Mutating a nanobody against a DUF1284 domain-containing protein

The starting design was a nanobody (VHH) modelled against a mostly helical surface of a DUF1284 domain-containing protein from Pseudomonadota.

Target sequence: MLNFRPHHFMCTLGFVGEGYSPSFIKNYAEIVDRLTRDENTPVKVNFGTDSICAACPNKLARDLCTSQKVIDPLDQAHANILDLKDGEVLTWKQAKGRIVRKMTFKNFYHACKGCSWKSMGVCEKALRNLKVQSSSR

Starting nanobody: QVQLVETGGGLVQAGGSLRLSCATSGFTSSINVMGWYRQAPGKERELVASIGSYGYTYYADSVKGRFTISRDNAKNTISLEMNSLKPDDTAVYYCNIADMFSGRGSNWGQGTQVTVSS

Structure prediction before any mutation:
Amino acid sequence: MLNFRPHHFMCTLGFVGEGYSPSFIKNYAEIVDRLTRDENTPVKVNFGTDSICAACPNKLARDLCTSQKVIDPLDQAHANILDLKDGEVLTWKQAKGRIVRKMTFKNFYHACKGCSWKSMGVCEKALRNLKVQSSSR
Amino acid sequence: QVQLVETGGGLVQAGGSLRLSCATSGFTSSINVMGWYRQAPGKERELVASIGSYGYTYYADSVKGRFTISRDNAKNTISLEMNSLKPDDTAVYYCNIADMFSGRGSNWGQGTQVTVSS
């Protein structure tokens, strides 16, 4: 079963084939393809290193990473906004629906404040696209 | 205004081969999954094979080892090479494209008929 740390739910919508290494990008792309192919794919909430981190060069032992001081506040902010609980299981469709309902552009900016500015524009565009598609149906 | 045009269907004897093609236009998402679906009379449309933007493939168990999906991103086309065809493969074959935001598209083309005689 796939597992995501809280901030990866939003960040996955912004994936554009870039990342820390070729193996990281390949792993992330395979996860994105799986979620895109089947929106009913279950994803477990995990406060730690997750399915995306599995190929990350920054991963440390014991579910830690080299950027832990930056990542922990990011996860806490996303978990609070999206009401994500450790061990909770969502389908990808349910996760997208929760983002549409609970993630405003205002709280998105606050939640991603500690994130790299390089990805902020891509993820904001992804959030906008998701909300537009939801309004159409 | 996504357009999907399937070609390559026809009548073939069991054990034979066919190659389907799908031309796509009007789709703007760079990260997507393209796939082949089939629908036999009185049955639900089913996923046969899919391929993502980075080459990740999926095959239904009923076609593994017999069918091969491939993708040409420069031409926005996908192909399905079908070998060792069986009468049970008889169906209308459709292609489709999905992205992370809208999921699977609801627009379907006319499809291409594949008929496998025993």
């Amino acid at each position: 079963m796939l597992n995501f740390r809280p901030h990866h739910f939003m960040c996955t919508l912004g994936f554009v084939g870039e990342g820390y290494s070729p193996s990281f990008i390949k792993n992330y792309a395979e996860i994105v393809d799986r979620l895109t192919r089947d929106e009913n794919t279950p994803v477990k909430v995990n406060f730690g290193t997750d399915s995306i981190c599995a190929a990350c060069p920054n991963k440390l032992a014991r579910d830690l990473c080299t950027s832990q001081k930056v990542i922990d506040p990011l996860d806490q902010a996303h978990a609070n906004i999206l009401d994500l609980k450790d061990g909770e299981v969502l389908t990808w469709k349910q996760a997208k629906g929760r983002i549409v309902r609970k993630m405003t552009f205002k709280n998105f900016y606050h939640a991603c404040k500690g994130c790299s500015w390089k990805s902020m524009g891509v993820c904001e565009k992804a959030l906008r696209n998701l909300k537009v598609q939801s309004s159409s149906r | 205004q996504v357009q999907l045009v399937e070609t390559g269907g026809g009548l073939v004897q069991a054990g034979g081969s066919l190659r389907l093609s799908c031309a796509t236009s009007g789709f703007t998402s760079s990260i997507n999954v393209m796939g082949w679906y089939r629908q036999a009379p009185g049955k639900e449309r089913e996923l046969v094979a899919s391929i993502g933007s980075y080459g990740y493939t999926y095959y239904a168990d009923s076609v593994k080892g017999r069918f091969t999906i491939s993708r040409d991103n420069a031409k926005n086309t996908i192909s399905l090479e079908m070998n060792s065809l069986k009468p049970d493969d008889t169906a209308v074959y459709y292609c489709n494209i999905a992205d992370m935001f809208s999921g699977r598209g609801s627009n379907w083309g006319q499809g291409t008929q594949v008929t496998v005689s025993s």

Numbering is sequential along each chain, not by an antibody scheme. In CDR3, Met100 sat among target Leu13, Val32, Leu35, Thr36 and Trp92, while Phe101 and Ser102 met the helix carrying Leu130 and Gln133. Nanobody Ile31 (CDR1) and Tyr54 (CDR2) covered the target's Phe15–Gly17 loop, and Val33, Leu47, Tyr56 and Tyr58 lined its helix from Glu30 to Arg37. However plausible, the structures and binding effects described here were all predicted, not measured.

1. The opening round tried F101V/R104E. Phe101 had rested against target Leu13, Ala126, Asn129 and Leu130, while Arg104 had no consistent partner. The pair was computed to be strongly unfavorable, and the starting design remained the running best. No reliable binding pose emerged. Valine was probably too short to span the ring's patch, although the charge reversal may have contributed.

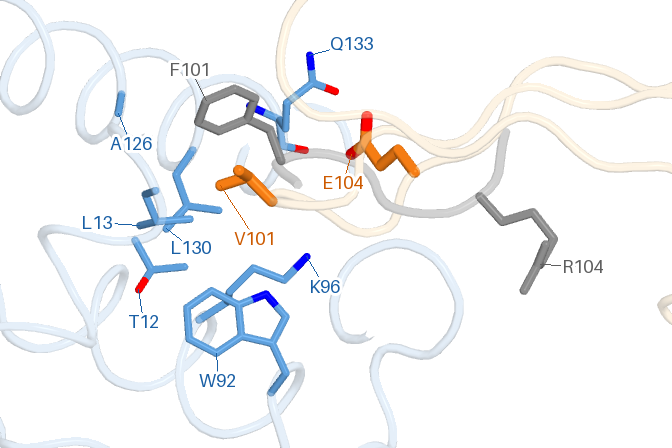
F101V/R104E laid onto the earlier pose near target Leu13, Ala126 and Leu130, with old side chains gray, new ones orange and target residues blue. In every panel, a dashed line is a polar contact in that particular model; only those that persist from model to model count as bonds in the text.

2. Y54H/F101L changed Phe101 along with Tyr54, which had touched target Phe15, Gly17 and Ala29 and hydrogen-bonded to the Gly17 backbone. This was computed to be very unfavorable and was dropped. The variant could not be placed with confidence. Leucine keeps hydrophobicity but lacks a flat face, and histidine is smaller and more polar than tyrosine, so both sites may have suffered.

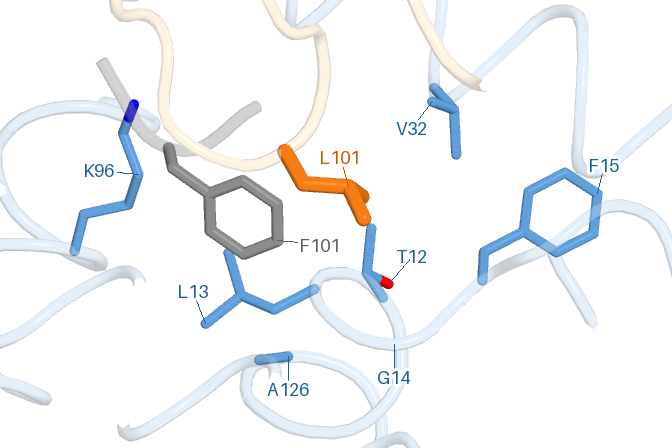
F101L superimposed on the earlier pose, beside target Leu13, Lys96 and Ala126.

3. Next came A98R/M100F. Ala98 had only grazed target Thr36, while Met100 occupied the hydrophobic pocket around target Leu13 and Trp92. Computed to be favorable, the pair became the running best. Phe100 exchanged target Leu35 for Thr12 and kept its backbone hydrogen bond to Lys96, while Arg98 brushed Thr36 and Arg37. Elsewhere, Val33 gained target Arg37, Tyr56 gained Ala29, and Tyr54 lost its Gly17 hydrogen bond. A rigid ring plausibly filled the pocket better, though neither mutation was tested alone.

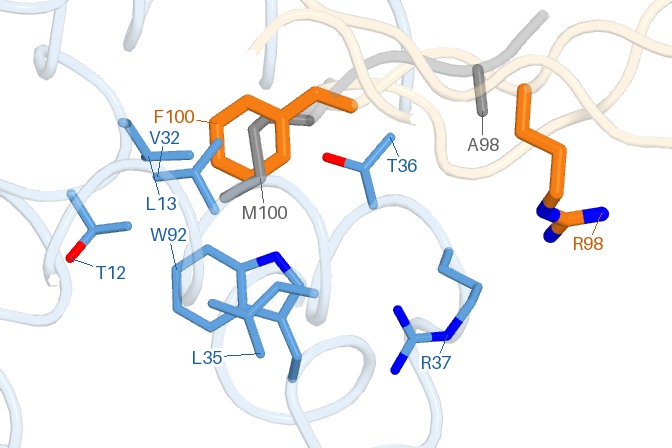
A98R/M100F with target Leu13, Val32, Thr36, Arg37 and Trp92.

4. Before Y54H/D99H, Tyr54 contacted target Phe15, Gly17, Ala29, Val32 and Asp33, and Asp99 skimmed Thr36. The change was computed to be unfavorable and was not kept. His54 retained only target Phe15 and Ala29, while His99 stayed peripheral. Tyr58 also lost target Arg37, and Phe101 lost Asn129. The smaller ring probably covered the loop less well.

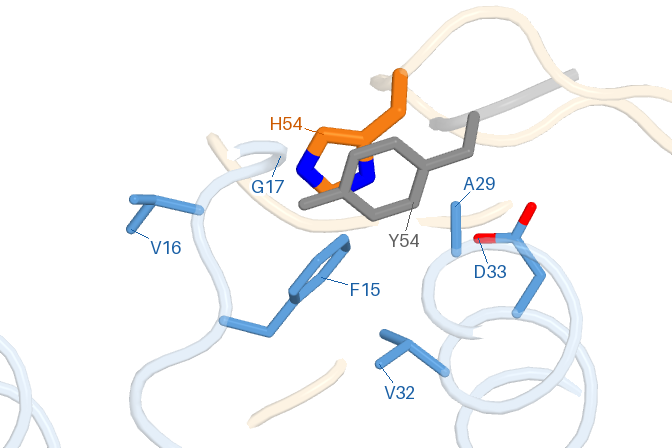
Y54H beside target Phe15, Gly17, Ala29 and Asp33.

5. G52V/R104D altered Gly52, which lightly touched target Asp33, and Arg104, by then just reaching target Gln133. The result was computed to be highly unfavorable, leaving the running best unchanged. With no dependable pose, contacts could not explain it. Valine may have crowded a position where only glycine's compactness or flexibility fitted.

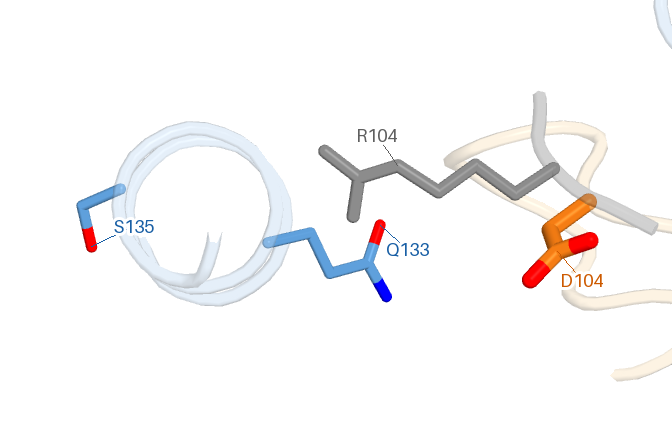
R104D near target Gln133 and Ser135.

6. T28I/Y54F/S106T removed the hydroxyl from Tyr54 at the target's Phe15 loop and changed two residues without lasting target contacts. The combination was computed to be favorable, and all three mutations joined the running best. Phe54 held target Phe15, Gly17 and Ala29, gained Val16, and gave up Val32 and Asp33. Ile28 and Thr106 remained off the interface. A purely nonpolar ring may have suited the loop better, but indirect help from the others was possible.

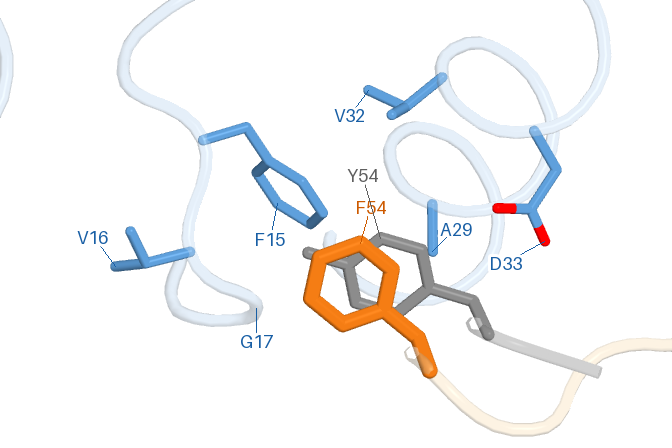
Y54F with target Phe15, Val16, Gly17 and Ala29.

7. S53R/F54S/F100I replaced Ser53, at the edge of target Asp33, together with the loop-covering Phe54 and pocket-filling Phe100. It was computed to be strongly unfavorable and was discarded. The complex had no trustworthy arrangement. Losing both aromatic rings likely removed too much hydrophobic packing.

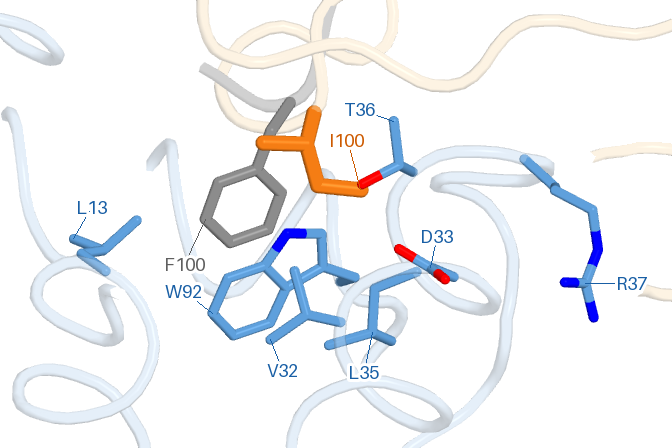
F100I overlaid on the earlier pose, among target Leu13, Val32, Thr36 and Trp92.

8. In V33W/G103L, the original valine had lain against target Asp33, Thr36 and Arg37, and the glycine had brushed Glu39 and Lys96. This round was computed to be very unfavorable, so the running best stood. Trp33 kept target Thr36 and Arg37 but lost Asp33, while Leu103 met Lys96 and Ser134. Phe54 slid from target Val16 and Gly17 toward Val32 and Asp33, and Tyr58 left Arg37. The added bulk seemed to shift the nanobody out of register.

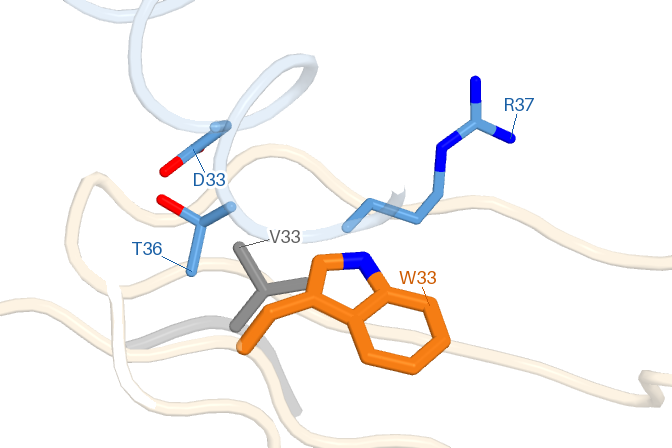
V33W facing target Asp33, Thr36 and Arg37.

9. F101W/G103N changed the same glycine and enlarged Phe101, which bridged target Leu13 and the Ala126–Leu130 stretch. Computed to be heavily unfavorable, it was set aside. Trp101 touched target Leu13 and hydrogen-bonded to its backbone, but lost Ala126, Asn129, Leu130 and the Lys96 hydrogen bond. Asn103 made only glancing contacts. The indole was perhaps too large to sit as phenylalanine had, although losing glycine could also have distorted CDR3.

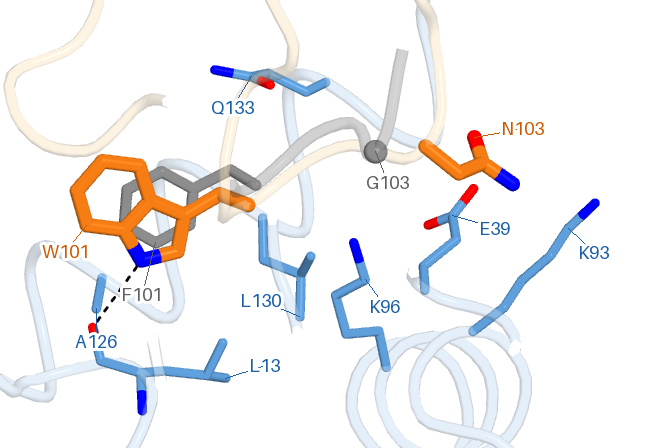
F101W/G103N with target Leu13, Glu39, Lys96 and Leu130.

10. G52S/F100L added a small side chain near target Asp33 and replaced the ring nestled among target Thr12, Leu13, Val32, Thr36 and Trp92. The effect was computed to be strongly unfavorable, and neither mutation was retained. No convincing pose was found. Branched leucine may have filled the pocket poorly, or position 52 may have had no room even for serine.

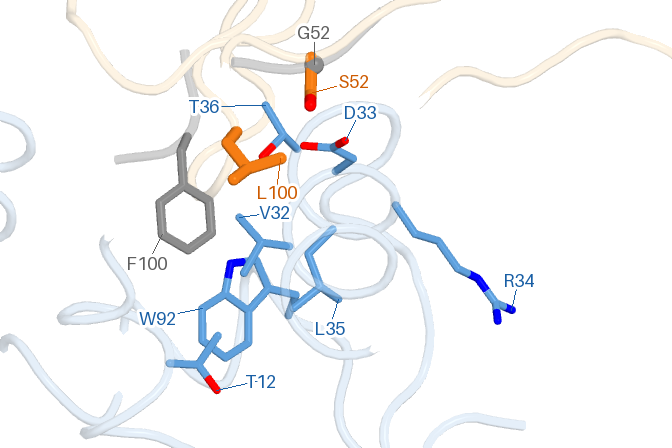
G52S/F100L placed on the earlier pose, near target Val32, Asp33, Thr36 and Trp92.

11. Y58R/R98Y/R104G redistributed charge. Tyr58 and Arg98 had both leaned on target Arg37, Arg98 also hydrogen-bonded to the Thr36 and Arg37 backbone, and Arg104 lay near target Arg137. The set was computed to be highly unfavorable and was dropped. Arg58 put positive charge beside target Arg37, while Tyr98 touched Thr36 and Arg37 without the hydrogen bonds. Those costs probably outweighed any repulsion relieved by Gly104, which had no stable contact.

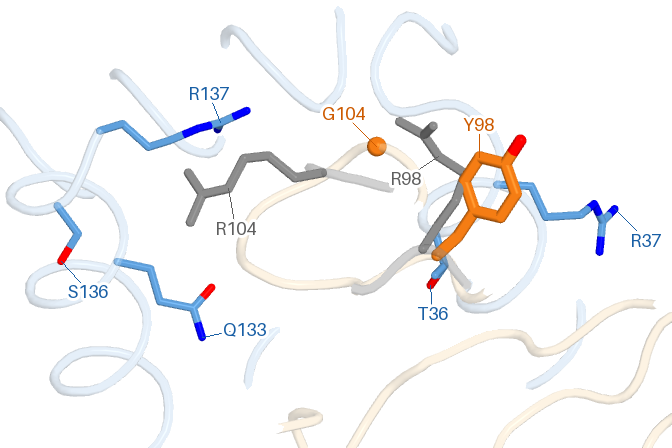
R98Y/R104G with target Thr36, Arg37, Gln133 and Arg137.

12. N32L/Y56F involved Asn32, in marginal contact with target Thr36, and Tyr56, which lay along target Lys26, Ala29 and Glu30. The pair was computed to be unfavorable and went no further. Leu32 remained marginal, while Phe56 kept target Lys26 and Ala29 but lost Glu30. Tyrosine's hydroxyl may have suited this charged stretch of helix.

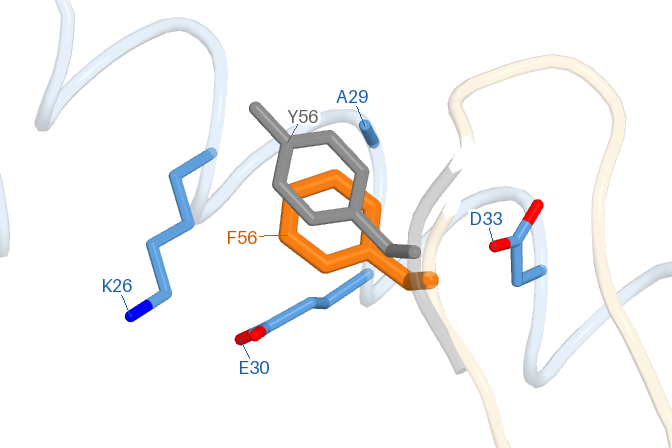
Y56F alongside target Lys26, Ala29 and Glu30.

13. F100Y/G103S introduced hydroxyls at the pocket residue Phe100 and at Gly103, near target Glu39 and Lys96. It was computed to be very unfavorable, and the running best held. Tyr100 kept the pocket contacts and added a hydrogen bond to the target's Thr12 backbone, Ser50 gained one to Arg37, and Ser103 touched only lightly. However, Arg98 lost its bond to target Thr36, and Phe101 its bond to Lys96. The cost of burying a hydroxyl, or of restricting the glycine's backbone, may have exceeded the gains.

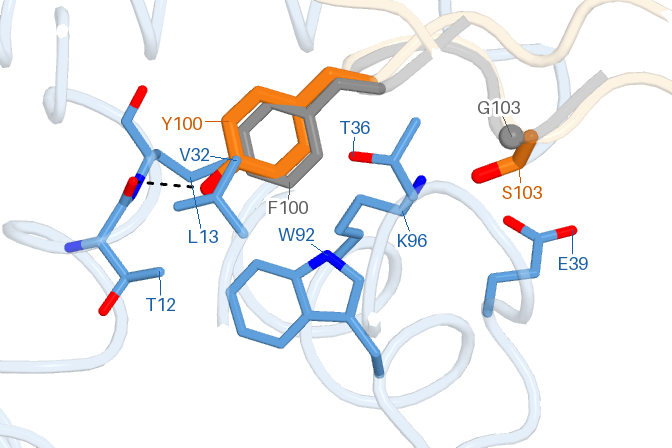
F100Y/G103S with target Thr12, Leu13, Glu39, Trp92 and Lys96.

14. V33Y/F100A enlarged the valine facing target Asp33, Thr36 and Arg37 and cut the pocket side chain down to a methyl group. This exchange was computed to be severely unfavorable and was not adopted. Its placement was uncertain. Alanine presumably left the pocket empty, while tyrosine may have crowded the helix.

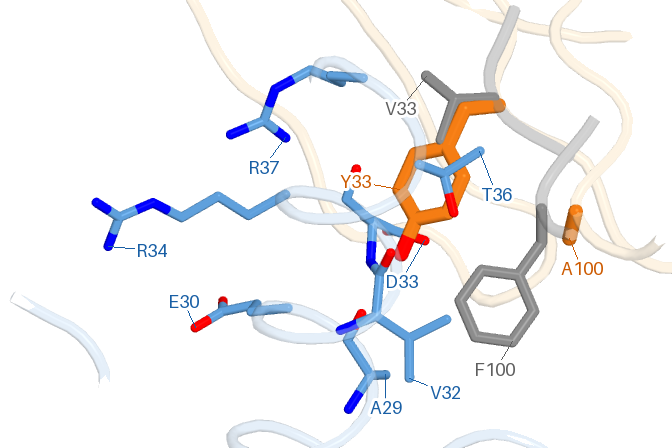
V33Y/F100A laid onto the earlier pose, by target Val32, Asp33, Thr36 and Arg37.

15. F54Y/S102T restored tyrosine at the target's Phe15 loop and changed Ser102, which touched target Gln133 and bonded through its backbone to Arg137. Together they were computed to be strongly unfavorable and were dropped. Tyr54 traded target Val16 for Val32, and Thr102 kept Gln133 but lost the Arg137 bond. Phe101 also lost target Asn129 and Leu130, and Arg98 its Thr36 bond. The hydroxyl may have displaced the ring, while threonine's branch may have disturbed CDR3.

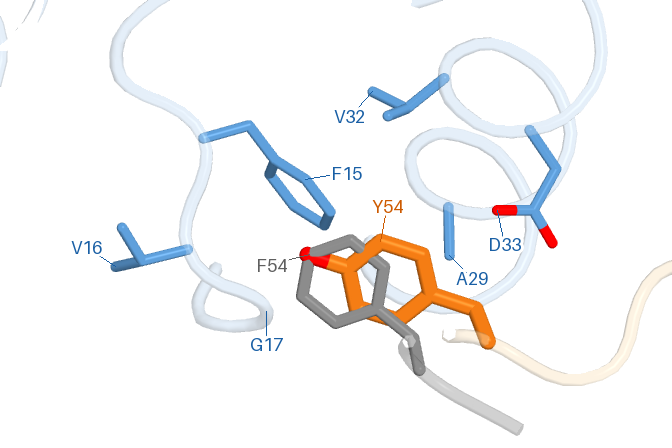
F54Y near target Phe15, Val16, Gly17 and Val32.

16. I31L/Y58V/D99L changed Ile31, by then only grazing target Phe15 and Val32, Tyr58, resting on Arg37, and Asp99, skimming Thr36. The trio was computed to be highly unfavorable, leaving the running best in place. No pose was reliable enough to read. Valine may have fallen short of target Arg37, or Asp99 may have helped shape CDR3.

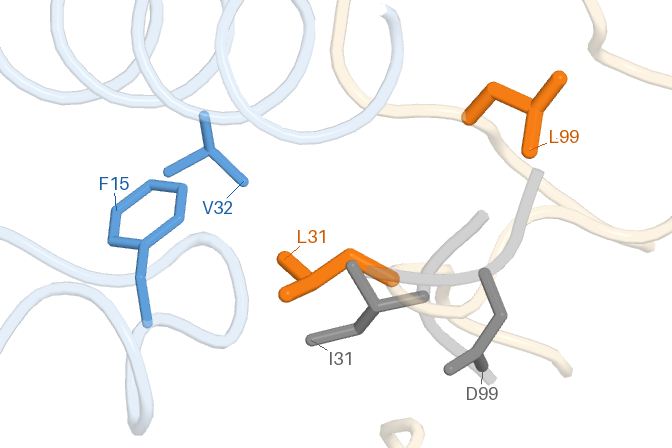
I31L/D99L with target Phe15 and Val32.

17. F54L/Y56N/F100Y altered the rings on the target's Phe15 loop, along its Lys26–Glu30 stretch and inside its Trp92 pocket. Computed to be very unfavorable, the variant was discarded. It settled into no clear binding mode. Reduced aromatic surface in CDR2 and a polar group in the pocket were both plausible causes.

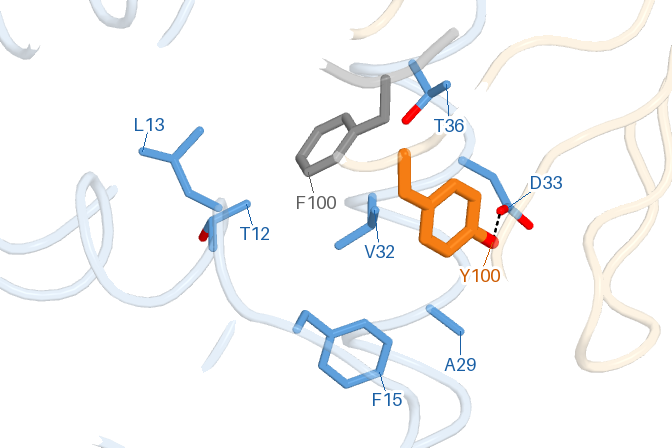
F100Y among target Thr12, Leu13, Val32 and Thr36.

18. I31L/N32F changed neighboring CDR1 residues with faint contacts, Ile31 to target Phe15 and Val32, and Asn32 to target Thr36. The pair was computed to be favorable and became the running best. Leu31 settled against target Val32, while Phe32 only brushed Asp33 and Thr36. Ser50 gained a hydrogen bond to target Arg37, and Phe54 lost Ala29. Leucine's shape may have improved packing, or Phe32 may have repositioned CDR1. The result suggested that I31L was not the main problem in round 16.

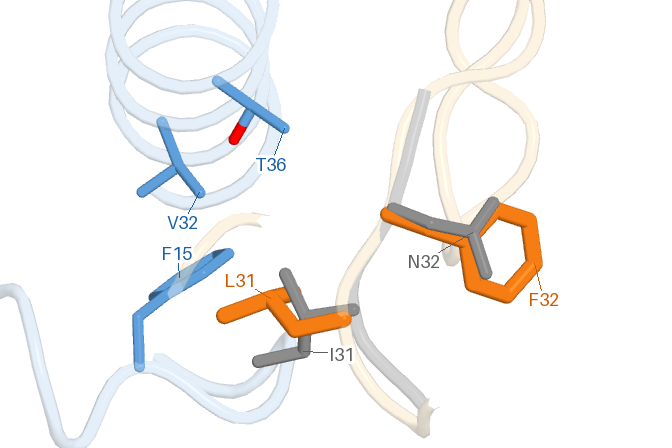
I31L/N32F beside target Phe15, Val32 and Thr36.

The overall best design carried T28I/I31L/N32F/Y54F/A98R/M100F/S106T and was computed to be far more favorable than the start.

Final nanobody: QVQLVETGGGLVQAGGSLRLSCATSGFISSLFVMGWYRQAPGKERELVASIGSFGYTYYADSVKGRFTISRDNAKNTISLEMNSLKPDDTAVYYCNIRDFFSGRGTNWGQGTQVTVSS

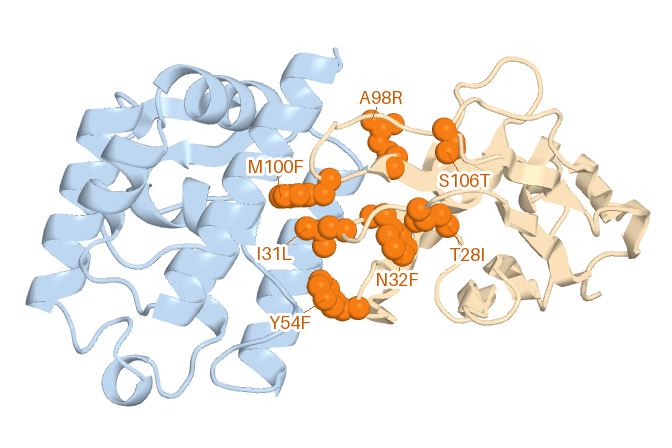
The whole final complex, with the target pale blue, the nanobody pale orange and side chains that differ from the start as orange spheres.

Against this target, the predictions favored a binder built around three phenylalanines: Phe100 in the pocket formed by target Leu13, Val32 and Trp92, Phe101 between target Leu13 and the Leu130 helix, and Phe54 on the Phe15–Gly17 loop. Along the target's Lys26–Arg37 helix, they favored a nanobody with modest aliphatic side chains at 31 and 33, tyrosines at 56 and 58 against the charged residues, and Arg98 donating hydrogen bonds to the backbone at the helix end.

The predictions disfavored variants that swapped those phenylalanines for smaller, larger or more polar residues, added bulk at binder position 33, put positive charge at 58, or replaced Gly52, Gly103, Asp99 or Arg104. Because mutations always came in groups, each preference remains an inference. Broadly, close-fitting nonpolar rings with the surrounding backbone hydrogen bonds intact were predicted to serve better than new polar contacts that disturbed the fit.